# Reading the interface between a nanobody and a monooxygenase

The target is an antibiotic biosynthesis monooxygenase from Chloroflexota, possibly a single domain of it: MPAYGCYVKFTTQPGQRDALVEHLLSAAAFIEKAAGCELYIINTSPTEPESVWVTEVWRSQEEHDASLTIEGAQAAIKQVLPLLAGSPEKIDVLPVGGKGLSLA

The starting binder is a nanobody: QVQLQESGGGLVQAGGSLRLSCTVSGRSLGPNVLGWFRQAAGKGREFVAAMDWSTGDTYHTDSVKGRFTISKDSAKNTMYLQMNSLKPEDTAVYYCAHEPSIAQLILNPPKLNWGQGTQVTVSS

Folding the sequences together gives this model.
Amino acid sequence: MPAYGCYVKFTTQPGQRDALVEHLLSAAAFIEKAAGCELYIINTSPTEPESVWVTEVWRSQEEHDASLTIEGAQAAIKQVLPLLAGSPEKIDVLPVGGKGLSLA
Amino acid sequence: QVQLQESGGGLVQAGGSLRLSCTVSGRSLGPNVLGWFRQAAGKGREFVAAMDWSTGDTYHTDSVKGRFTISKDSAKNTMYLQMNSLKPEDTAVYYCAHEPSIAQLILNPPKLNWGQGTQVTVSS
């Protein structure tokens, strides 16, 4: 199965970026232990104070999709929804190699 | 196969109310989350509200909190979106969708096979 990656952009209500980051970091502690998670990084934007990006690499898309059904992911999304100014944006990618990837 | 059909849209003045319906047919959903999305002209589709079909837990965006109520009638296999205190910015085509979880619905919504939706137009 091909490796799967994505970039997820969250845009918050004004003043809510740091609260979102805290929730996402808490969720990351559970998600990075999920089967197939190879990379899960929470990023803020140097130019957009309400934007938070998540950089993800998974062994397969199936494992990524399965991670969205675990209780920790569902709990995190419940905490995050009130902070958002709109729907998250997601860009799907297929990792092909590079430093920092441990793809089998 | 699960099929979803939206209905109940229309033209209404600001401050008015509408109730949308999402009728489920085909196979039983089981433990799924059903949600409403909307798409205003020239914009992307955005999440509005959802319900866990088995637990009854509900989720709303901040912009509709307190104005929209999601409910179900299990005997009719129908999810409802009661929209009160409607504003011109609520004008959009409304769609329903389902996924196994709220995280899946929000972070990985369906990419294809959205139906026709139901048009809601709120005039000022």
């Amino acid at each position: 199965m091909p490796a799967y990656g994505c970039y997820v952009k969250f845009t918050t209500q004004p003043g809510q970026r740091d609260a979102l980051v805290e929730h996402l970091l808490s969720a990351a502690a559970f998600i990075e232990k999920a089967a197939g998670c190879e990379l899960y990084i929470i990023n803020t934007s140097p130019t957009e104070p309400e934007s938070v990006w998540v950089t993800e690499v998974w062994r397969s898309q199936e494992e990524h999709d399965a991670s969205l059904t675990i209780e920790g992911a569902q709990a995190a999304i419940k905490q995050v929804l009130p902070l958002l100014a709109g729907s998250p944006e997601k860009i799907d990618v297929l990792p092909v190699g590079g430093k920092g990837l441990s793809l089998a | 196969q699960v099929q979803l059909q939206e209905s109940g849209g229309g033209l209404v003045q600001a401050g008015g109310s509408l109730r949308l319906s999402c009728t489920v047919s085909g196979r039983s959903l089981g433990p799924n989350v059903l949600g409403w999305f909307r798409q205003a002209a020239g914009k992307g589709r955005e999440f509005v509200a959802a319900m866990d079909w088995s637990t009854g837990d509900t989720y709303h965006t901040d912009s509709v909190k307190g104005r929209f109520t999601i409910s179900k009638d299990s005997a009719k296999n129908t999810m409802y979106l009661q929209m009160n205190s409607l504003k011109p910015e609520d004008t959009a085509v409304y769609y329903c969708a389902h996924e196994p979880s709220i995280a899946q619905l929000i972070l990985n919504p369906p990419k294809l096979n959205w139906g026709q939706g139901t048009q809601v137009t709120v005039s000022s």

The site is largely helical, with nonpolar target residues such as Leu68, Ile77 and Leu81 alongside charged Asp65 and Lys78. Strands contribute Phe10 and Lys90, and a loop supplies Ser87 and Pro88. The nanobody reaches it mainly through its CDR3 loop, with help from CDR2 and the framework. Numbering runs sequentially along each chain and follows no antibody scheme.

All structures and outcomes here are computed predictions that no experiment has checked. Each candidate is built on, and compared with, the best design so far, called the reference.

## 1. Positions 102 and 107

Q: Following Ile102 to Val and Leu107 to Tyr, how does the binder compare with the reference?

A: It is predicted to bind far worse. In the reference, CDR3's Ile102 rests against the target's Gln74 and Ile77, while Leu107 nestles among Phe10, Leu68, Ile77 and Pro88. The candidate finds no reliable binding position. Tyrosine's large, polar-tipped ring may fit that nonpolar pocket badly, though the two replacements cannot be separated here.

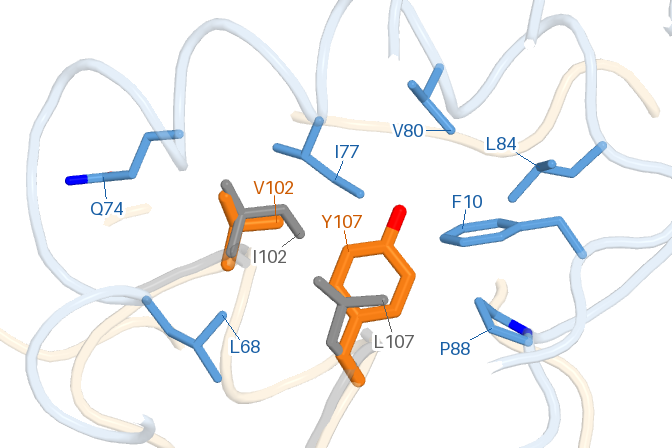
Leu107 to Tyr and Ile102 to Val near target Phe10, Leu68, Gln74 and Ile77, with old side chains gray, new ones orange and target residues blue. Each close-up shows one of several predicted models, with close polar atoms joined by dashes; only those that persist from model to model count as bonds in the text.

## 2. Positions 103 and 108

Q: Suppose Ala103 to Phe and Asn108 to Asp were present. Would this be a poorer binder?

A: Yes, a much poorer one, by prediction. Ala103 lies against the target's Leu68, Ala73 and Ile77, and Asn108 hydrogen bonds to its Asp65 and Lys90. The modelled complex is now uncertain. Phenylalanine could crowd the helices, aspartate could repel Asp65, or both.

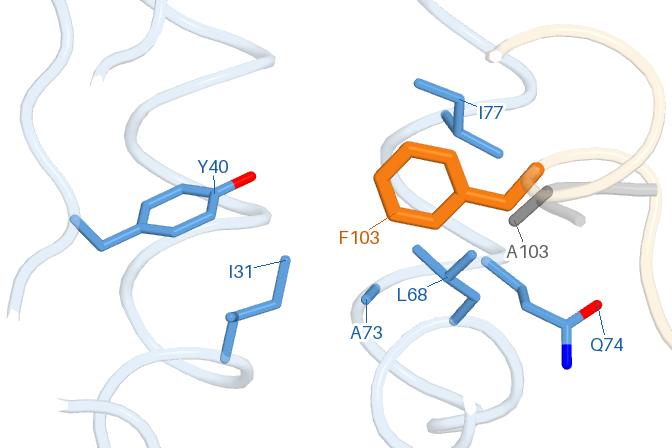
Ala103 to Phe beside target Leu68, Ala73 and Ile77.

## 3. Positions 104 and 112

Q: What do Gln104 to Leu and Leu112 to Asn do to the strength of the complex?

A: They are predicted to strengthen it, and this candidate becomes the reference. Gln104 touches only the target's Leu68, whereas leucine also reaches Asp65. Position 112 makes no lasting contact either way. Better nonpolar coverage of the helix is a plausible explanation, although neither replacement is tested alone.

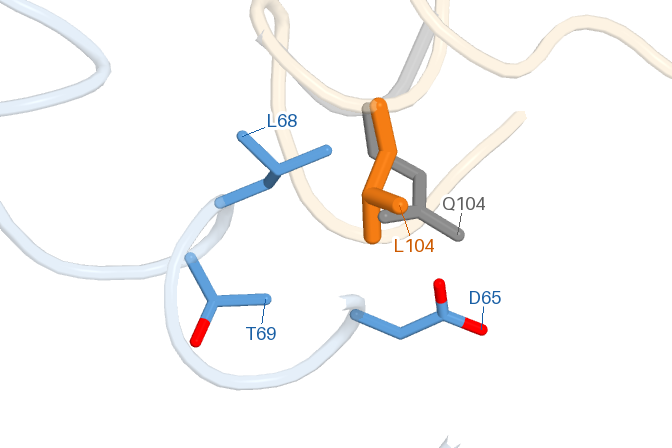
Gln104 to Leu with target Asp65, Leu68 and Thr69.

## 4. Positions 59 and 107

Q: Does the variant with Tyr59 to Arg and Leu107 to Ile hold the target more tightly?

A: Seemingly not; its predicted grip loosens greatly. CDR2's Tyr59 lies on the target's Lys78 and Leu81, and Leu107 occupies the Phe10 pocket. The candidate has no dependable placement. Arginine would bring positive charge near Lys78, and isoleucine branches closer to the backbone than leucine, so either could spoil the fit.

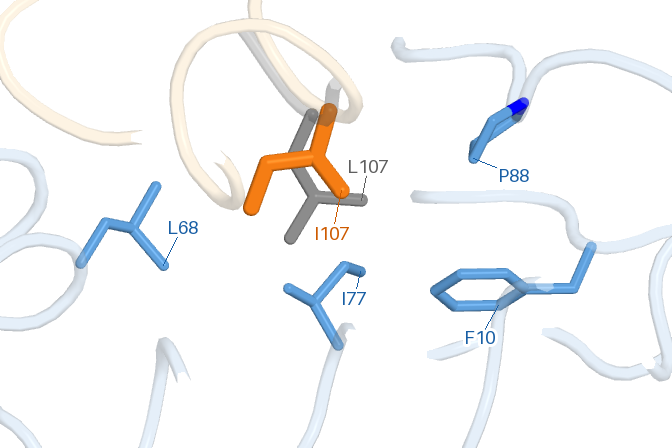
Leu107 to Ile, overlaid on the earlier design's pose, among target Phe10, Leu68, Ile77 and Pro88.

## 5. Positions 106 and 107

Q: What would you expect from Ile106 to Val together with Leu107 to Pro?

A: Expect much weaker binding, probably. Ile106 covers the target's Ile77, Leu81 and Pro88, right beside Leu107's pocket. With both side chains shortened, no convincing complex emerges. Proline also restricts the backbone and removes its amide hydrogen, which may distort the loop.

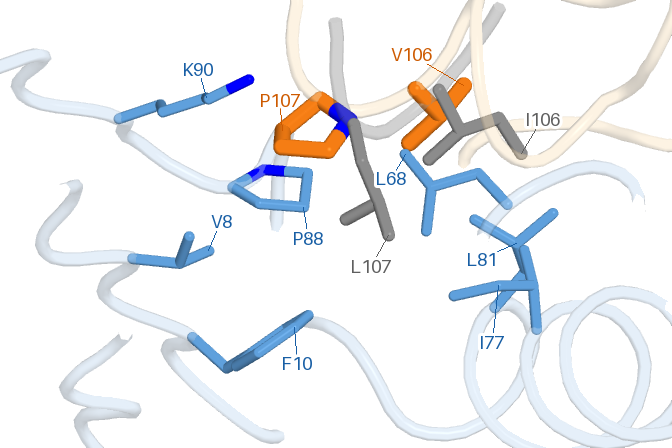
Leu107 to Pro and Ile106 to Val near target Phe10, Ile77, Leu81 and Pro88.

## 6. Position 101

Q: Should Ser101 to Asp be avoided?

A: Yes, predicted binding drops sharply. Ser101 hydrogen bonds to the backbone of the target's Leu68 and touches Thr69 and Gln74. This replacement alone leaves the binder without a trustworthy pose. A likely reason is that charged aspartate cannot donate a hydrogen bond as serine's hydroxyl can.

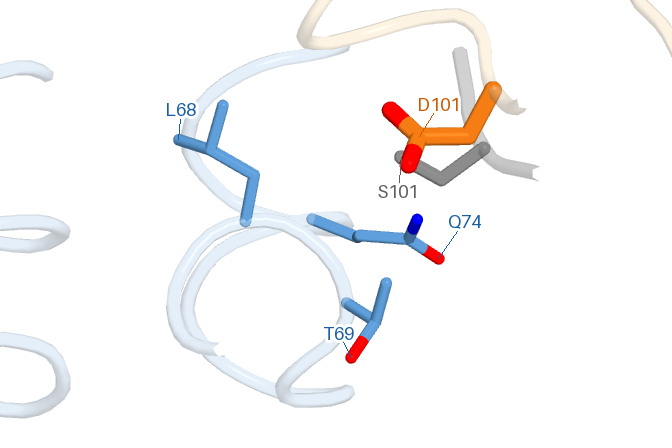
Ser101 to Asp beside target Leu68, Thr69 and Gln74.

## 7. Position 107

Q: Following Leu107 to Phe, how does the binder compare with the reference?

A: It binds worse in the model. Phenylalanine keeps leucine's target partners, Phe10, Leu68, Ile77 and Pro88, but the binder's Ile106 loses touch with Ile77 while its Tyr59 gains that contact. The ring may be nudging its neighbors, suggesting that this pocket needs a particular shape as well as nonpolar character.

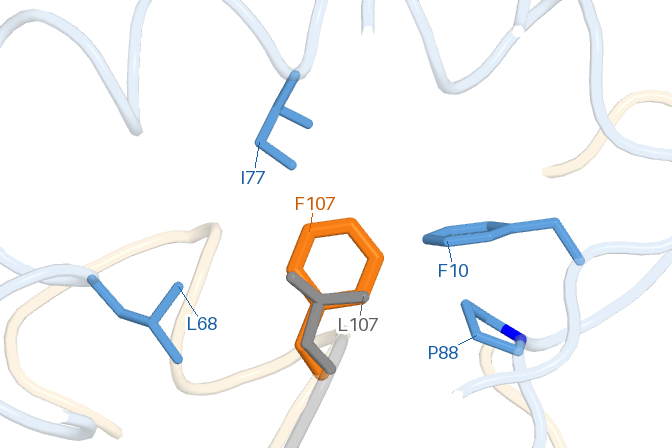
Leu107 to Phe among target Phe10, Leu68, Ile77 and Pro88.

## 8. Positions 100 and 110

Q: Suppose Pro100 to Lys and Pro110 to Asp were present. Would binding suffer?

A: No, it is predicted to improve, and both replacements enter the reference. Neither proline contacts the target steadily, nor does Lys100, and Asp110 even sits near the like-charged target Asp92. These contacts do not explain the gain. However, the binder's Lys111 gains a salt bridge to the target's Asp65, so removing the prolines may let CDR3 settle differently.

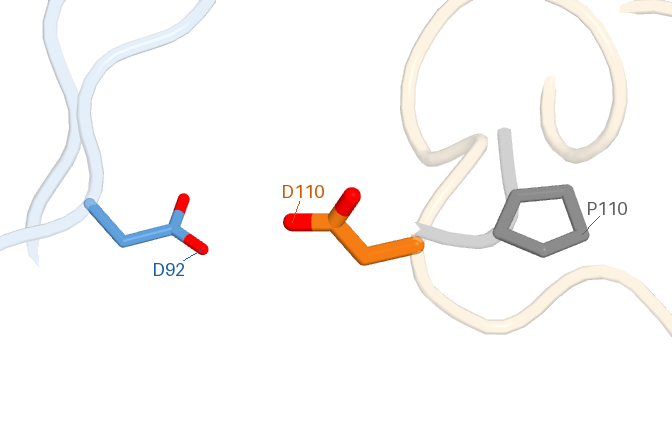
Pro110 to Asp near target Asp92.

## 9. Positions 101 and 102

Q: What do Ser101 to Leu and Ile102 to Arg do to the strength of the complex?

A: They weaken it severely in the prediction. Ser101 bonds to the target's Leu68 backbone and Ile102 leans on Gln74 and Ile77, but the candidate cannot be placed with confidence. Leucine lacks the hydroxyl, and arginine puts a long, charged chain on a partly nonpolar surface. Either might be responsible.

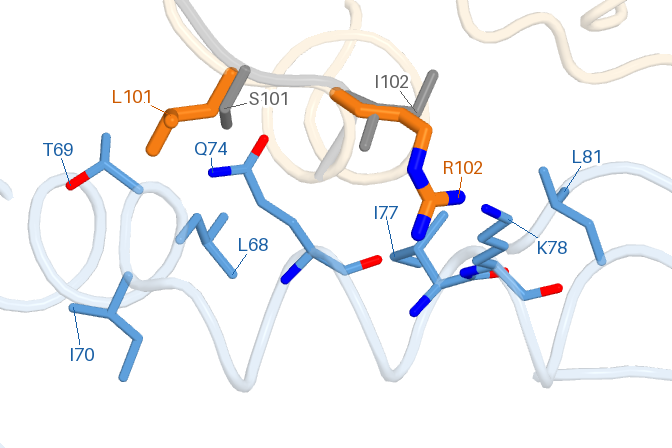
Ser101 to Leu and Ile102 to Arg, overlaid on the earlier design's pose, near target Leu68, Gln74 and Ile77.

## 10. Positions 28 and 106

Q: Does the variant with Ser28 to Thr and Ile106 to Val hold on more tightly?

A: Seemingly not; its modelled grip stays similar, and the reference stands. Position 28, in CDR1, has no steady contact before or after. Val106 keeps isoleucine's contacts with the target's Leu81 and Pro88 and adds Ile77. The binder's Tyr59 and Ile102 also gain contacts, a reminder that extra contacts need not bring a benefit.

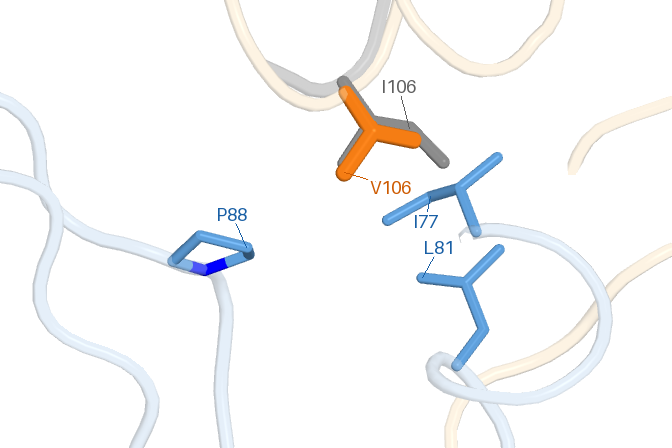
Ile106 to Val with target Ile77, Leu81 and Pro88.

## 11. Position 102

Q: What would you expect if Ile102 to Val were applied alone?

A: Expect stronger binding, probably; this becomes the reference. Valine keeps the contacts with the target's Gln74 and Ile77 and adds a backbone hydrogen bond to Gln74. The binder's Ala103 and Thr58 gain backbone hydrogen bonds to Gln74 and Lys78 respectively, though Ser101 slips off Gln74. The smaller side chain may let the loop sit closer. It also points to Tyr107 as candidate 1's problem, although the background differs.

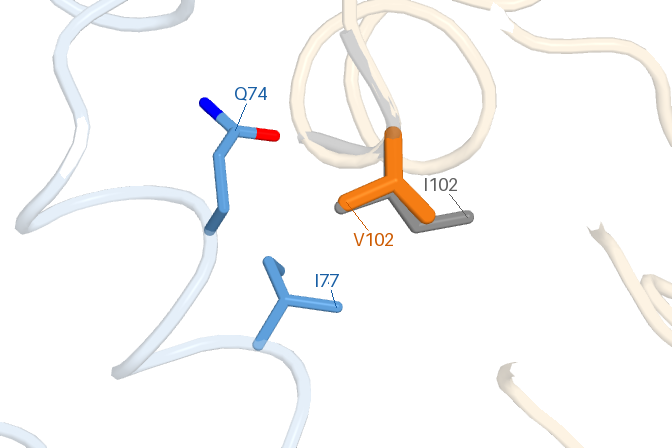
Ile102 to Val against target Gln74 and Ile77.

## 12. Positions 99 and 109

Q: Should Glu99 to Gln and Pro109 to Gln be avoided?

A: Not necessarily; the pair is predicted to be neutral and is not kept. Neither original residue has a stable target contact. Gln99 makes none either, and Gln109 only grazes the target's Ser87, so both seem peripheral.

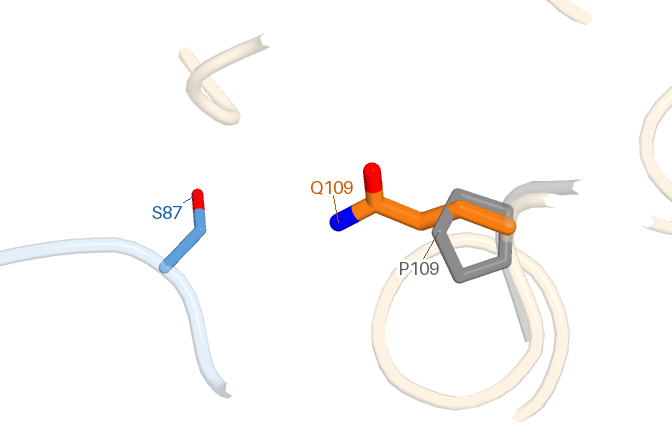
Pro109 to Gln near target Ser87.

## 13. Positions 101 and 103

Q: Following Ser101 to Thr and Ala103 to Pro, how does the binder compare with the reference?

A: Its computed binding is worse. Threonine preserves the hydrogen bond to the target's Leu68, and both new residues touch more of the target. Yet the backbone hydrogen bonds from binder positions 58, 102 and 103 disappear. Proline has no amide hydrogen to donate, which could explain part of this, though threonine's extra methyl may contribute.

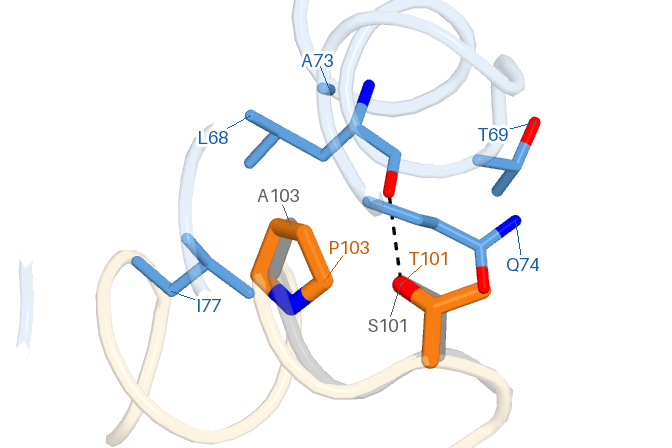
Ala103 to Pro and Ser101 to Thr near target Leu68, Thr69, Ala73 and Gln74.

## 14. Positions 58 and 111

Q: Suppose Thr58 to Trp and Lys111 to Ile were present. Would this be a poorer binder?

A: Yes, far poorer in the model. Thr58's backbone hydrogen bond to the target's Lys78 and Lys111's salt bridge to Asp65 both vanish, and neither new residue finds a steady partner. The binder's Ala103 also loses its bond to Gln74. Losing these polar links probably outweighs the packing gained elsewhere.

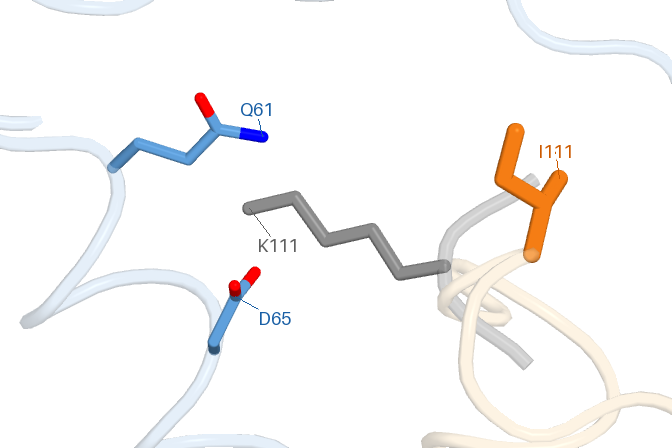
Lys111 to Ile near target Gln61 and Asp65.

## 15. Positions 104 and 106

Q: What do Leu104 to Gln and Ile106 to Val do to the strength of the complex?

A: They are expected to weaken it. Leu104 spans the target's Asp65, Leu68 and Thr69, while glutamine reaches only Leu68. Val106 retains Leu81 and Pro88. The binder's Asp57 gains a salt bridge to Lys78, but its Thr58 and Ala103 lose their backbone hydrogen bonds. Read with candidates 3 and 10, this implicates position 104.

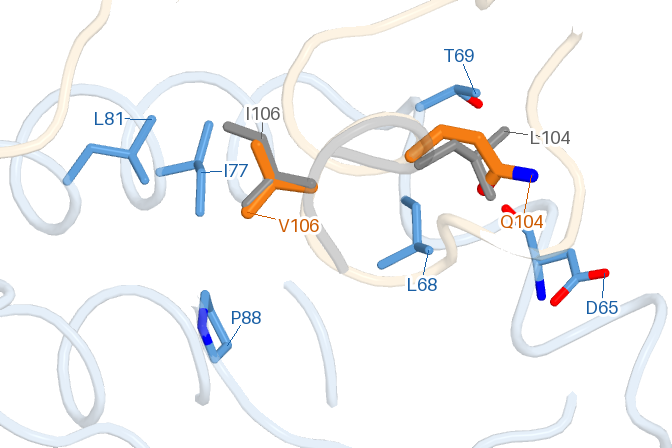
Ile106 to Val and Leu104 to Gln near target Asp65, Leu68, Leu81 and Pro88.

## 16. Position 109

Q: Does the Pro109 to Gln variant hold the target more tightly?

A: Seemingly not; its predicted grip stays similar, so the reference is unchanged. Proline makes no lasting contact, and glutamine again just brushes the target's Ser87, apparently too lightly to matter.

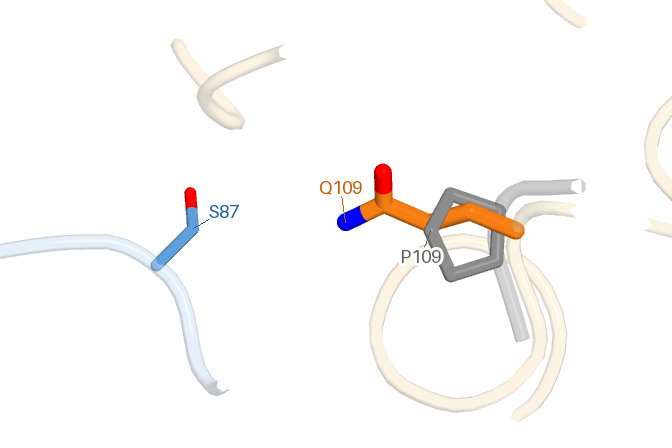
Pro109 to Gln beside target Ser87.

## What this target wants

The best design overall is candidate 11: QVQLQESGGGLVQAGGSLRLSCTVSGRSLGPNVLGWFRQAAGKGREFVAAMDWSTGDTYHTDSVKGRFTISKDSAKNTMYLQMNSLKPEDTAVYYCAHEKSVALLILNPDKNNWGQGTQVTVSS

It carries Pro100 to Lys, Ile102 to Val, Gln104 to Leu, Pro110 to Asp and Leu112 to Asn. It is predicted to bind far better than the starting nanobody, with a confidently modelled interface.

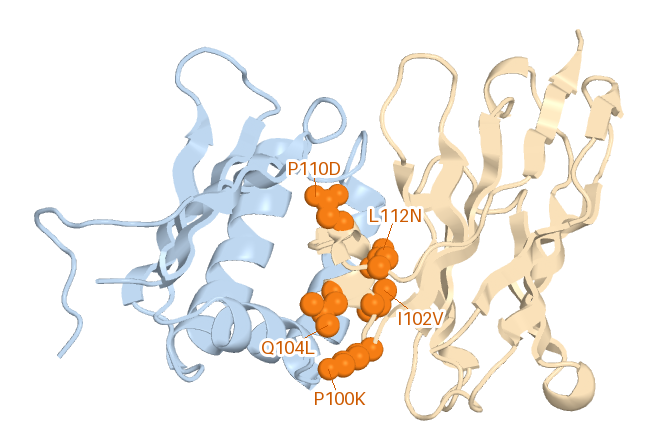
The whole final complex, with the target pale blue, the binder pale orange and side chains that differ from the start as orange spheres.

The predictions favor a closely fitted, mostly nonpolar CDR3. On the binder, that means leucine at 107 for the target's Phe10 pocket, leucine at 104 over Leu68, and isoleucine or valine at 106 against Leu81 and Pro88. Small Val102 and Ala103 accompany backbone hydrogen bonds to the target's Gln74.

The favored polar links are binder Ser101 to target Leu68's backbone, Asn108 to Asp65 and Lys90, and Lys111 to Asp65. Outside CDR3, binder Thr58 and Tyr59 engage target Lys78, Phe47 meets Leu81 and Ser87, and Asp62 bonds to Gln13.

The predictions most directly disfavor aspartate at binder position 101 and phenylalanine at 107. Evidence from paired replacements also counsels against other residues at 107, bulk or proline at 103, arginine at 59 or 102, and giving up the polar links.